Researcher: The target is an acyl carrier protein from an unclassified Streptomyces: MSVPATDRPTSTERTEHSVESLSSWLADRIALYLQRSPSEIVSTVPLAEYGLDSVAALSLCGDIEEDFDLVLEPTVAWDYPTVDALAGHLVEELRDVQSEAR

The starting binder is an antibody Fv: VH: EVQLLESGGGLVQPGGSLRLSCAASGFKSSNHRMNWVRQAPGKGLEWVSSISEHGDNTYYADSLKGRFTISRDNSKNTLYLQMNSLRAEDTAVYYCARLTQSPGSIWGQGTLVTVSS VL: QSVLTQPPSASGTPGQRVTISCTGTSSNIELLLEVSWYQQLPGTAPKLLIYGNDKRPSGVPNRFSGSKSGTSASLAISGLRSEDFADYYCGTLDLSSRSYVFGGGTRLEIK

Structure prediction before any mutation:
Amino acid sequence: MSVPATDRPTSTERTEHSVESLSSWLADRIALYLQRSPSEIVSTVPLAEYGLDSVAALSLCGDIEEDFDLVLEPTVAWDYPTVDALAGHLVEELRDVQSEAR
Amino acid sequence: EVQLLESGGGLVQPGGSLRLSCAASGFKSSNHRMNWVRQAPGKGLEWVSSISEHGDNTYYADSLKGRFTISRDNSKNTLYLQMNSLRAEDTAVYYCARLTQSPGSIWGQGTLVTVSS
Amino acid sequence: QSVLTQPPSASGTPGQRVTISCTGTSSNIELLLEVSWYQQLPGTAPKLLIYGNDKRPSGVPNRFSGSKSGTSASLAISGLRSEDFADYYCGTLDLSSRSYVFGGGTRLEIK
Repeated sequence: MSVPATDRPTSTERTEHSVESLSSWLADRIALYLQRSPSEIVSTVPLAEYGLDSVAALSLCGDIEEDFDLVLEPTVAWDYPTVDALAGHLVEELRDVQSEAR
Repeated sequence: EVQLLESGGGLVQPGGSLRLSCAASGFKSSNHRMNWVRQAPGKGLEWVSSISEHGDNTYYADSLKGRFTISRDNSKNTLYLQMNSLRAEDTAVYYCARLTQSPGSIWGQGTLVTVSS
Repeated sequence: QSVLTQPPSASGTPGQRVTISCTGTSSNIELLLEVSWYQQLPGTAPKLLIYGNDKRPSGVPNRFSGSKSGTSASLAISGLRSEDFADYYCGTLDLSSRSYVFGGGTRLEIK
């Protein structure tokens, strides 16, 4: 019992991604930038309605690139302006990277 | 080799319409946001429109007032610009371009649109 | 309607160094993400000269360099040559208008 549990997700699986897992990750990260609870982020509401500014949008894109080893244009925030839309796009990007690696 | 080739320019009267095409070769254009940029004679570059990778999202310069429509057919690796209600100030060379922040921005050679009586 | 301001002209003599500036016109849209520079030789299409603020694509000589500080970007051309006579444009995304924007262009003359 002396070894503390990790603060990270309870598994190390995360080379496979779903819309649900990416939506959760996105909500957590967006809530951090907005200084809100993740439960306040409704996945179908445009992020601009929460007041996500350009600095936060750039930071989010950078976090996605780092955590998922992707290359993203910052325009994805315009094209996919909700958590659901962005998560769906990211699932497709991650599947494309896996296909090219083969 | 990576290329963009515009076509469809020409002489048209005010109020008329033209449809420009841009054929991409040497890369899969569906992986990229694509743009139209124009340049009036003796003037600078003016961004006209962009379209997302899958065509779901389109963006336009405010000056166009809804007269132009960008579209793409990814099965043909081709970008389009439908121009309606043309005016003399639309006279320009029209370029298609991949304008990314990553390496590989490329431009076509341009197609001339002249709007004159 | 350029939100990026460039001097309309610049000049230099062969061998000199010249700098072309590109400055945003509004601080709330001047998060210049990454600035590109384009060279347009007379009668030709623009071509990419600098991307990512300071990176050169293959084939662009190292006498072309870019930099960015705050809301301003700069293109420097050292060792000027007669073939550098061209128009030079900066460009970047404008997040507030969800568009791509170009500077007004700088005509560089070699005297």

Where do they meet?

Modeller: The site takes in the target's helical Ser54, Val55, Ala57, Leu58, Pro74, Thr75, Ala77, Trp78, Asp79 and Glu93, with Leu52, Asp53, Glu73 and Tyr80 in loops. Numbering is sequential along each chain. Nothing here has been made or tested; structures and binding effects alike are predictions.

Researcher: What does swapping light-chain leucine 33 to glycine do?

Modeller: The leucine rests against the target's Leu58 and Pro74. Without it, computed binding holds level, so the starting design stays. Glycine makes no lasting contact, but light-chain Leu32 now meets Pro74 and may compensate.

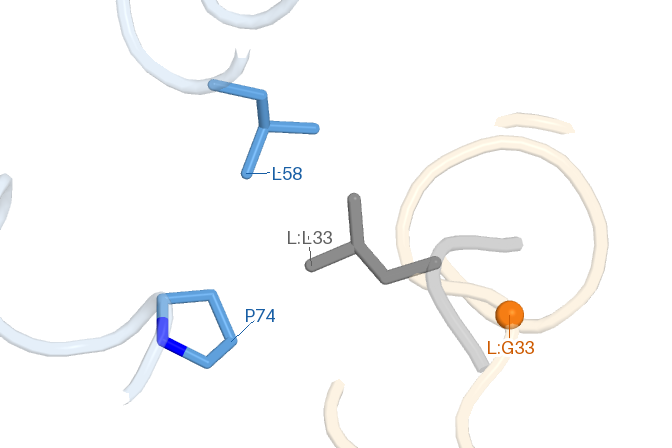
Light-chain leucine 33 to glycine by target Leu58 and Pro74, with the old side chain gray, the new orange and the target blue. Dashes in these pictures mark polar contacts in a single prediction; only those that persist from model to model count as bonds in the text.

Researcher: And heavy-chain serine 102 to threonine?

Modeller: The serine only grazes target Glu73. The design ranks about the same and is set aside. Threonine finds no steady partner, suggesting a peripheral position.

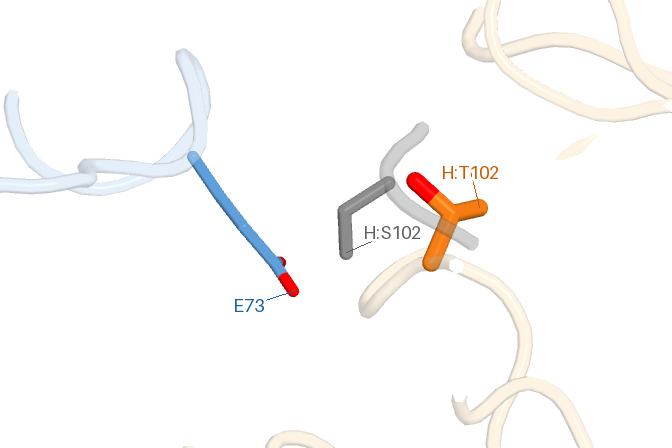
Heavy-chain serine 102 to threonine, with target Glu73.

Researcher: Heavy-chain arginine 33 to tyrosine?

Modeller: This arginine lies against target Thr75, hydrogen-bonds to it and forms a salt bridge with Asp79. The swap is predicted to diminish binding and is dropped. No reliable pose emerges, plausibly because tyrosine has no charge to offer the aspartate.

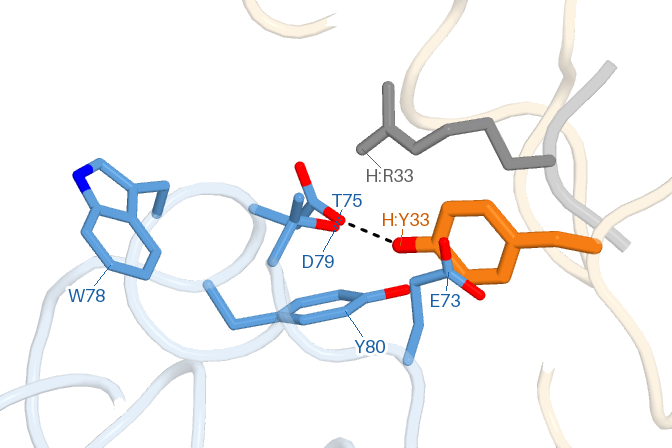
Heavy-chain arginine 33 to tyrosine, with target Glu73, Thr75, Trp78, Asp79 and Tyr80.

Researcher: What about heavy-chain asparagine 57 to phenylalanine, together with light-chain glutamate 34 to isoleucine and arginine 98 to lysine?

Modeller: The asparagine touches target Asp79 and hydrogen-bonds to its backbone, the glutamate has no steady contact, and the arginine lies on Trp78. Computed binding goes up sharply, making this the best design so far.

The pose shifts. Phenylalanine covers target Asp79 and Tyr80, isoleucine meets Ser54 and Leu58, and lysine stays on Trp78. Heavy-chain Arg33 adds a hydrogen bond to the target's Thr75 backbone, and light-chain Leu33 now reaches Val55. Burying more nonpolar surface probably helps, though no single swap can take the credit.

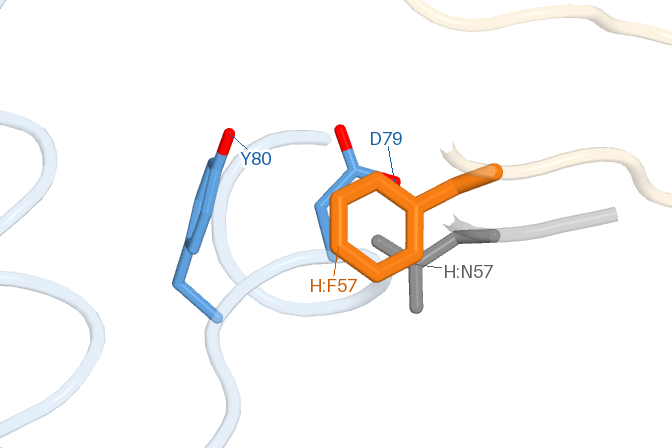
Heavy-chain asparagine 57 to phenylalanine, with target Asp79 and Tyr80.

Researcher: From there, heavy-chain serine 52 to aspartate, with light-chain leucine 33 to aspartate and lysine 98 to methionine?

Modeller: The serine brushes target Asp79, the leucine contacts Asp53 and Val55, and the lysine leans on Trp78. This is a far poorer predicted binder than the best design so far, and it is discarded. Its placement is uncertain, but both new aspartates would sit near target aspartates, so repulsion is a reasonable suspect.

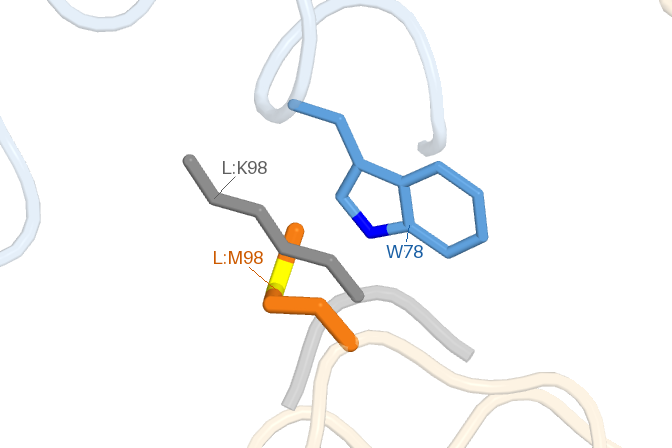
Light-chain lysine 98 to methionine, overlaid on the earlier pose, with target Trp78.

Researcher: Light-chain serine 97 to arginine?

Modeller: The serine has no regular contact with the target. Predicted binding is essentially unchanged, and serine stays. Arginine makes no contact either, so its charge apparently goes unused.

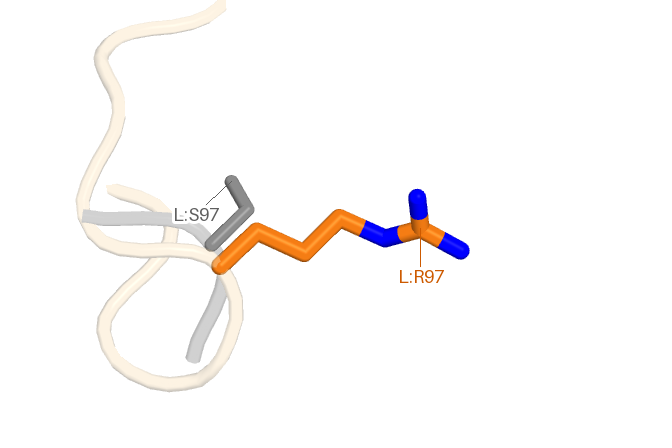
Light-chain serine 97 to arginine, with no target residue near enough to draw.

Researcher: Heavy-chain glutamate 53 to lysine, plus light-chain leucine 31 to serine and aspartate 94 to serine?

Modeller: The glutamate sits near the like charge of target Asp79, the leucine has no steady partner, and the aspartate skims Trp78. The design ranks level with the best design so far and is not adopted. Lysine forms a salt bridge with target Glu93, and light-chain Ser94 hydrogen-bonds to Trp78 through its backbone. Light-chain Ser31 stays out of contact, while Leu95 on that chain loses its hold on target Trp78. Gains and losses may cancel.

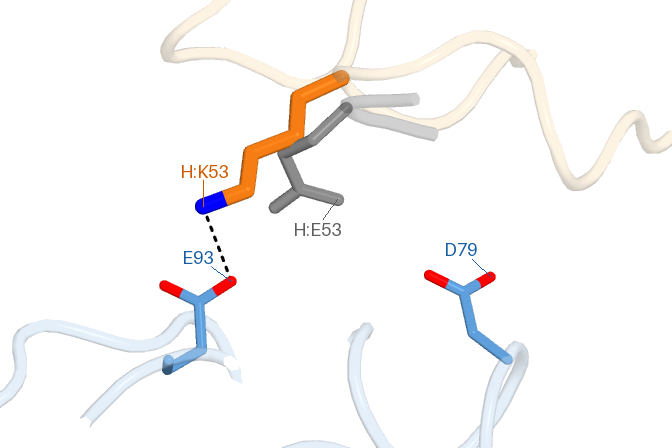
Heavy-chain glutamate 53 to lysine, with target Asp79 and Glu93.

Researcher: Heavy-chain phenylalanine 57 to tryptophan and tyrosine 59 to glutamate, with light-chain lysine 98 to leucine?

Modeller: The phenylalanine covers target Asp79 and Tyr80. The tyrosine and lysine both touch Trp78, and the tyrosine also hydrogen-bonds to its backbone and to Asp79. Computed binding goes down steeply, so none is kept. There is no dependable pose, but trading the tyrosine's ring for a negative charge beside Asp79 could be costly.

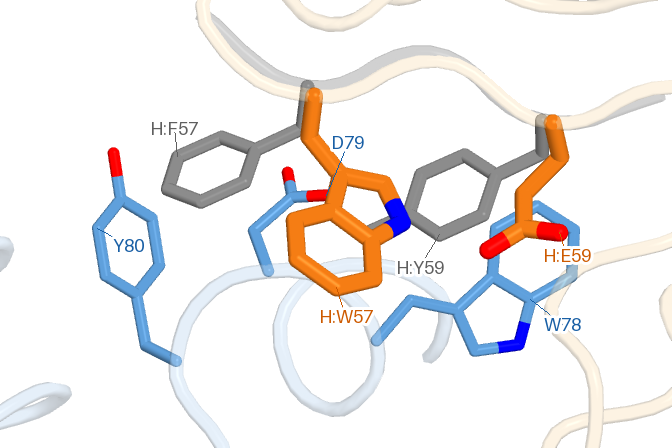
Heavy-chain phenylalanine 57 to tryptophan and tyrosine 59 to glutamate, overlaid on the earlier pose, with target Trp78, Asp79 and Tyr80.

Researcher: Heavy-chain glutamate 53 to tyrosine, with light-chain glutamate 30 to glutamine and lysine 98 to tyrosine?

Modeller: The first glutamate is near target Asp79, the second just reaches Ser54, and the lysine lies on Trp78. The design ranks much lower and is dropped. With no settled pose, the cause is unclear, though two bulky rings might crowd the interface.

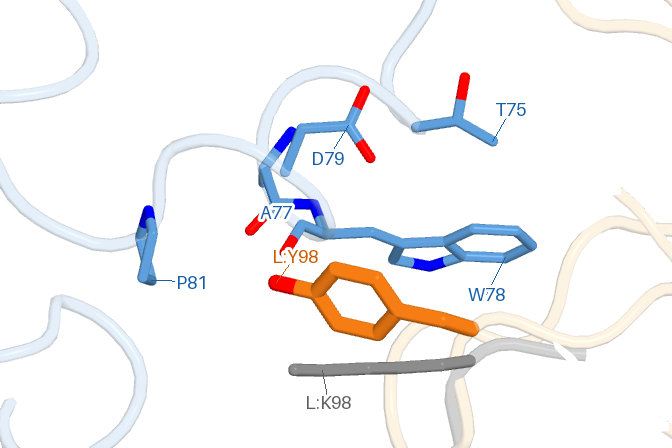
Light-chain lysine 98 to tyrosine, overlaid on the earlier pose, with target Thr75, Ala77, Trp78, Asp79 and Pro81.

Researcher: Heavy-chain glutamine 101 to valine?

Modeller: In the current pose, glutamine makes only glancing contact with target Glu73 and Pro74. The swap is predicted to boost binding, giving a new best design so far. Valine settles against Pro74, where a compact nonpolar side chain probably suits the proline ring better than a flexible amide.

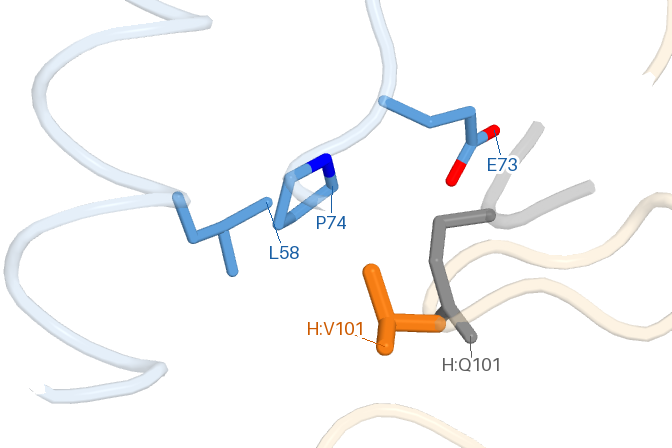
Heavy-chain glutamine 101 to valine, with target Leu58, Glu73 and Pro74.

Researcher: Heavy-chain tyrosine 59 to phenylalanine and valine 101 to phenylalanine, with light-chain leucine 33 to isoleucine?

Modeller: The tyrosine hydrogen-bonds to target Trp78 and Asp79, the valine sits on Pro74, and the leucine touches Asp53 and Val55. The result is a much poorer predicted binder, so all three revert. The pose is unresolved. Losing the tyrosine's hydroxyl or overfilling the space by Pro74 could each contribute.

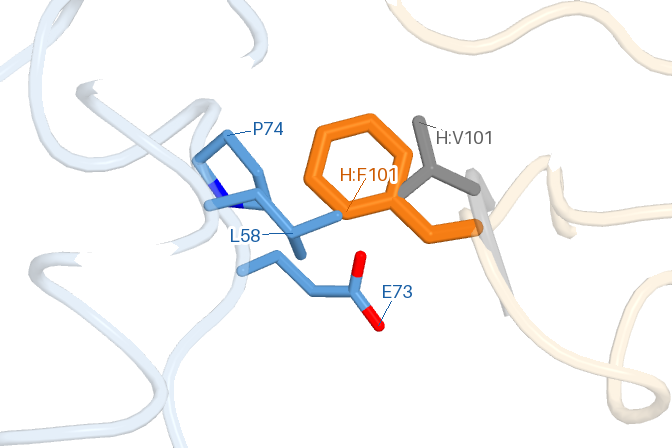
Heavy-chain valine 101 to phenylalanine, overlaid on the earlier pose, with target Leu58, Glu73 and Pro74.

Researcher: How does heavy-chain arginine 33 to tyrosine fare in the best design so far?

Modeller: Here the arginine hydrogen-bonds to target Thr75's side chain and backbone, lies against Thr75 and Trp78, and pairs with Asp79. Computed binding goes down a long way, and arginine stays. Again no trustworthy pose appears. Since the swap stands alone both times, the arginine's charge and hydrogen bonds look central.

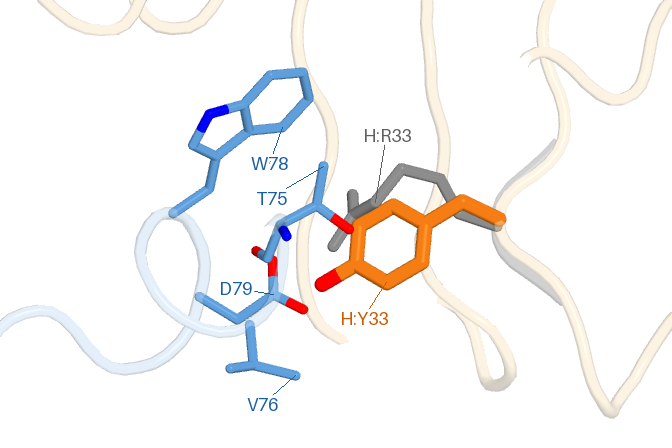
Heavy-chain arginine 33 to tyrosine, overlaid on the earlier pose, with target Thr75, Val76, Trp78 and Asp79.

Researcher: Heavy-chain tyrosine 59 to aspartate and threonine 100 to isoleucine, with light-chain leucine 93 to valine?

Modeller: The tyrosine engages target Trp78 and Asp79, the threonine hydrogen-bonds to Glu73, and the leucine spans Pro74, Thr75 and Trp78. Together the swaps are predicted to diminish binding greatly, and they are rejected. No clear pose remains. They add acid near Asp79, remove a hydroxyl near Glu73 and shorten a nonpolar contact, any of which might matter.

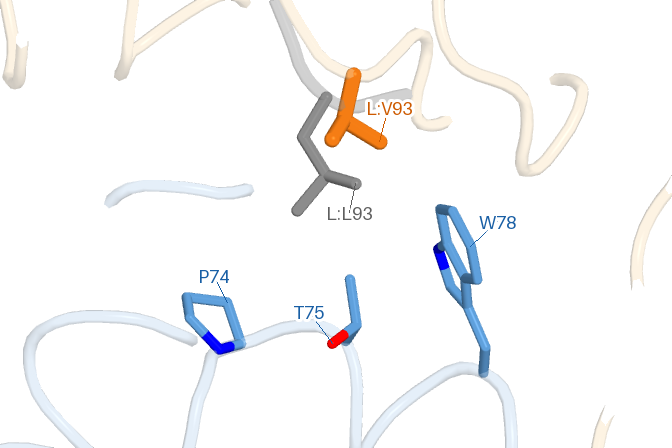
Light-chain leucine 93 to valine, overlaid on the earlier pose, with target Pro74, Thr75 and Trp78.

Researcher: Heavy-chain phenylalanine 57 to asparagine and valine 101 to glycine, with light-chain leucine 33 to alanine?

Modeller: Those residues cover the target's Asp79 and Tyr80, its Pro74, and its Asp53 and Val55, respectively. This design ranks far lower and is not kept.

The pose moves. Asparagine regains its hydrogen bond to the Asp79 backbone but misses Tyr80, glycine scarcely reaches Glu73, and alanine has no steady contact. Light-chain Leu32 picks up target Leu58, but light-chain Ile34 loses target Ser54, and heavy-chain Arg33 loses target Trp78 and the Thr75 backbone. Shrinking three side chains probably loosens the whole fit.

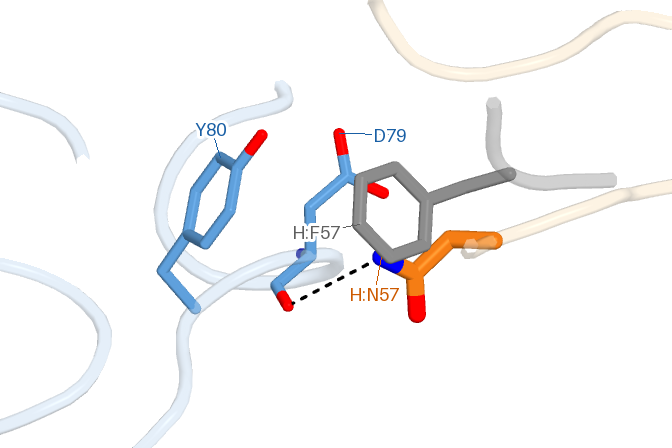
Heavy-chain phenylalanine 57 to asparagine, with target Asp79 and Tyr80.

Researcher: Light-chain aspartate 94 to serine on its own?

Modeller: The aspartate lightly touches target Trp78. Computed binding goes up, and this becomes the best design so far. Serine's backbone hydrogen-bonds to Trp78, so the smaller, neutral residue may let the loop settle better. The same bond formed earlier with no net gain, perhaps offset by the accompanying swaps.

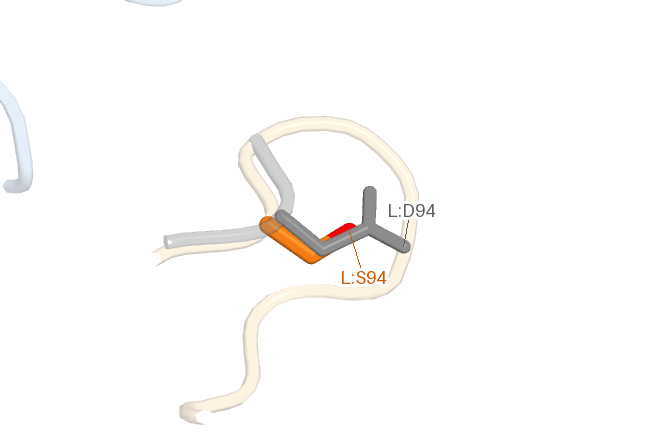
Light-chain aspartate 94 to serine, with no target residue near enough to draw.

Researcher: Light-chain isoleucine 29 to serine?

Modeller: The isoleucine has no lasting contact with the target. The design is a poorer predicted binder, so isoleucine stays. Serine makes none either, and the contacts leave the loss unexplained; isoleucine may support its loop from within.

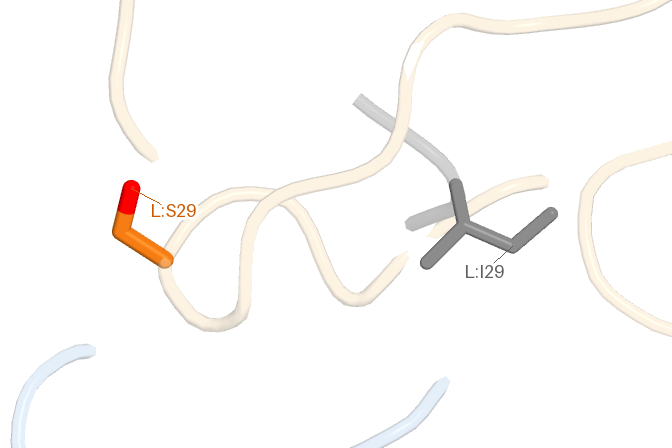
Light-chain isoleucine 29 to serine, with the earlier binder overlaid on the new pose and no target residue near enough to draw.

Researcher: Which design is best overall?

Modeller: The one with heavy-chain Phe57 and Val101 and light-chain Ile34, Ser94 and Lys98. It ranks far higher than the start, with a confidently predicted interface: VH: EVQLLESGGGLVQPGGSLRLSCAASGFKSSNHRMNWVRQAPGKGLEWVSSISEHGDFTYYADSLKGRFTISRDNSKNTLYLQMNSLRAEDTAVYYCARLTVSPGSIWGQGTLVTVSS VL: QSVLTQPPSASGTPGQRVTISCTGTSSNIELLLIVSWYQQLPGTAPKLLIYGNDKRPSGVPNRFSGSKSGTSASLAISGLRSEDFADYYCGTLSLSSKSYVFGGGTRLEIK

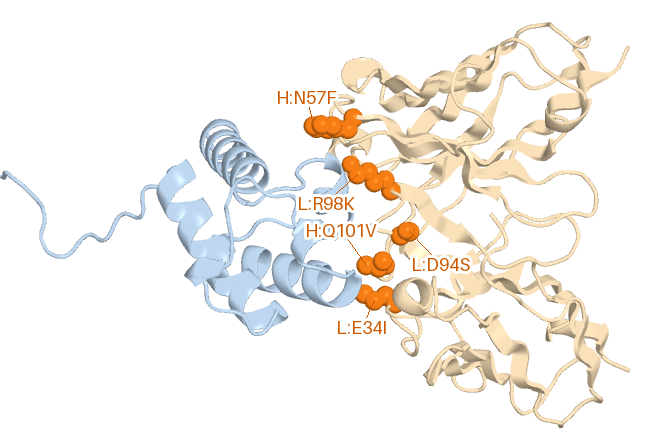
The final complex, with the target pale blue, the binder pale orange and the changed side chains as orange spheres.

Researcher: What does this target want from a binder?

Modeller: The predictions favor polar anchors surrounded by close nonpolar packing. On the heavy chain, that means arginine at 33 for target Thr75 and Asp79, tyrosine at 59 for Trp78 and Asp79, phenylalanine at 57 beside Tyr80, threonine at 100 for Glu73 and a compact valine at 101 on Pro74.

On the light chain, Leu33, Ile34 and Leu95 cover the target's Asp53, Ser54, Val55 and Leu58 between them, while light-chain Ser94, Lys98 and Tyr100 gather around target Trp78. Support is clearest for heavy-chain Arg33 and Val101 and light-chain Ser94, whose positions were changed singly.

The predictions argue against tyrosine at heavy-chain 33 and serine at light-chain 29. More tentatively, since these swaps came in groups, they disfavor new acids near the target's aspartates, shrinking several packing residues at once, and replacing heavy-chain Tyr59 or the positive side chain at light-chain 98.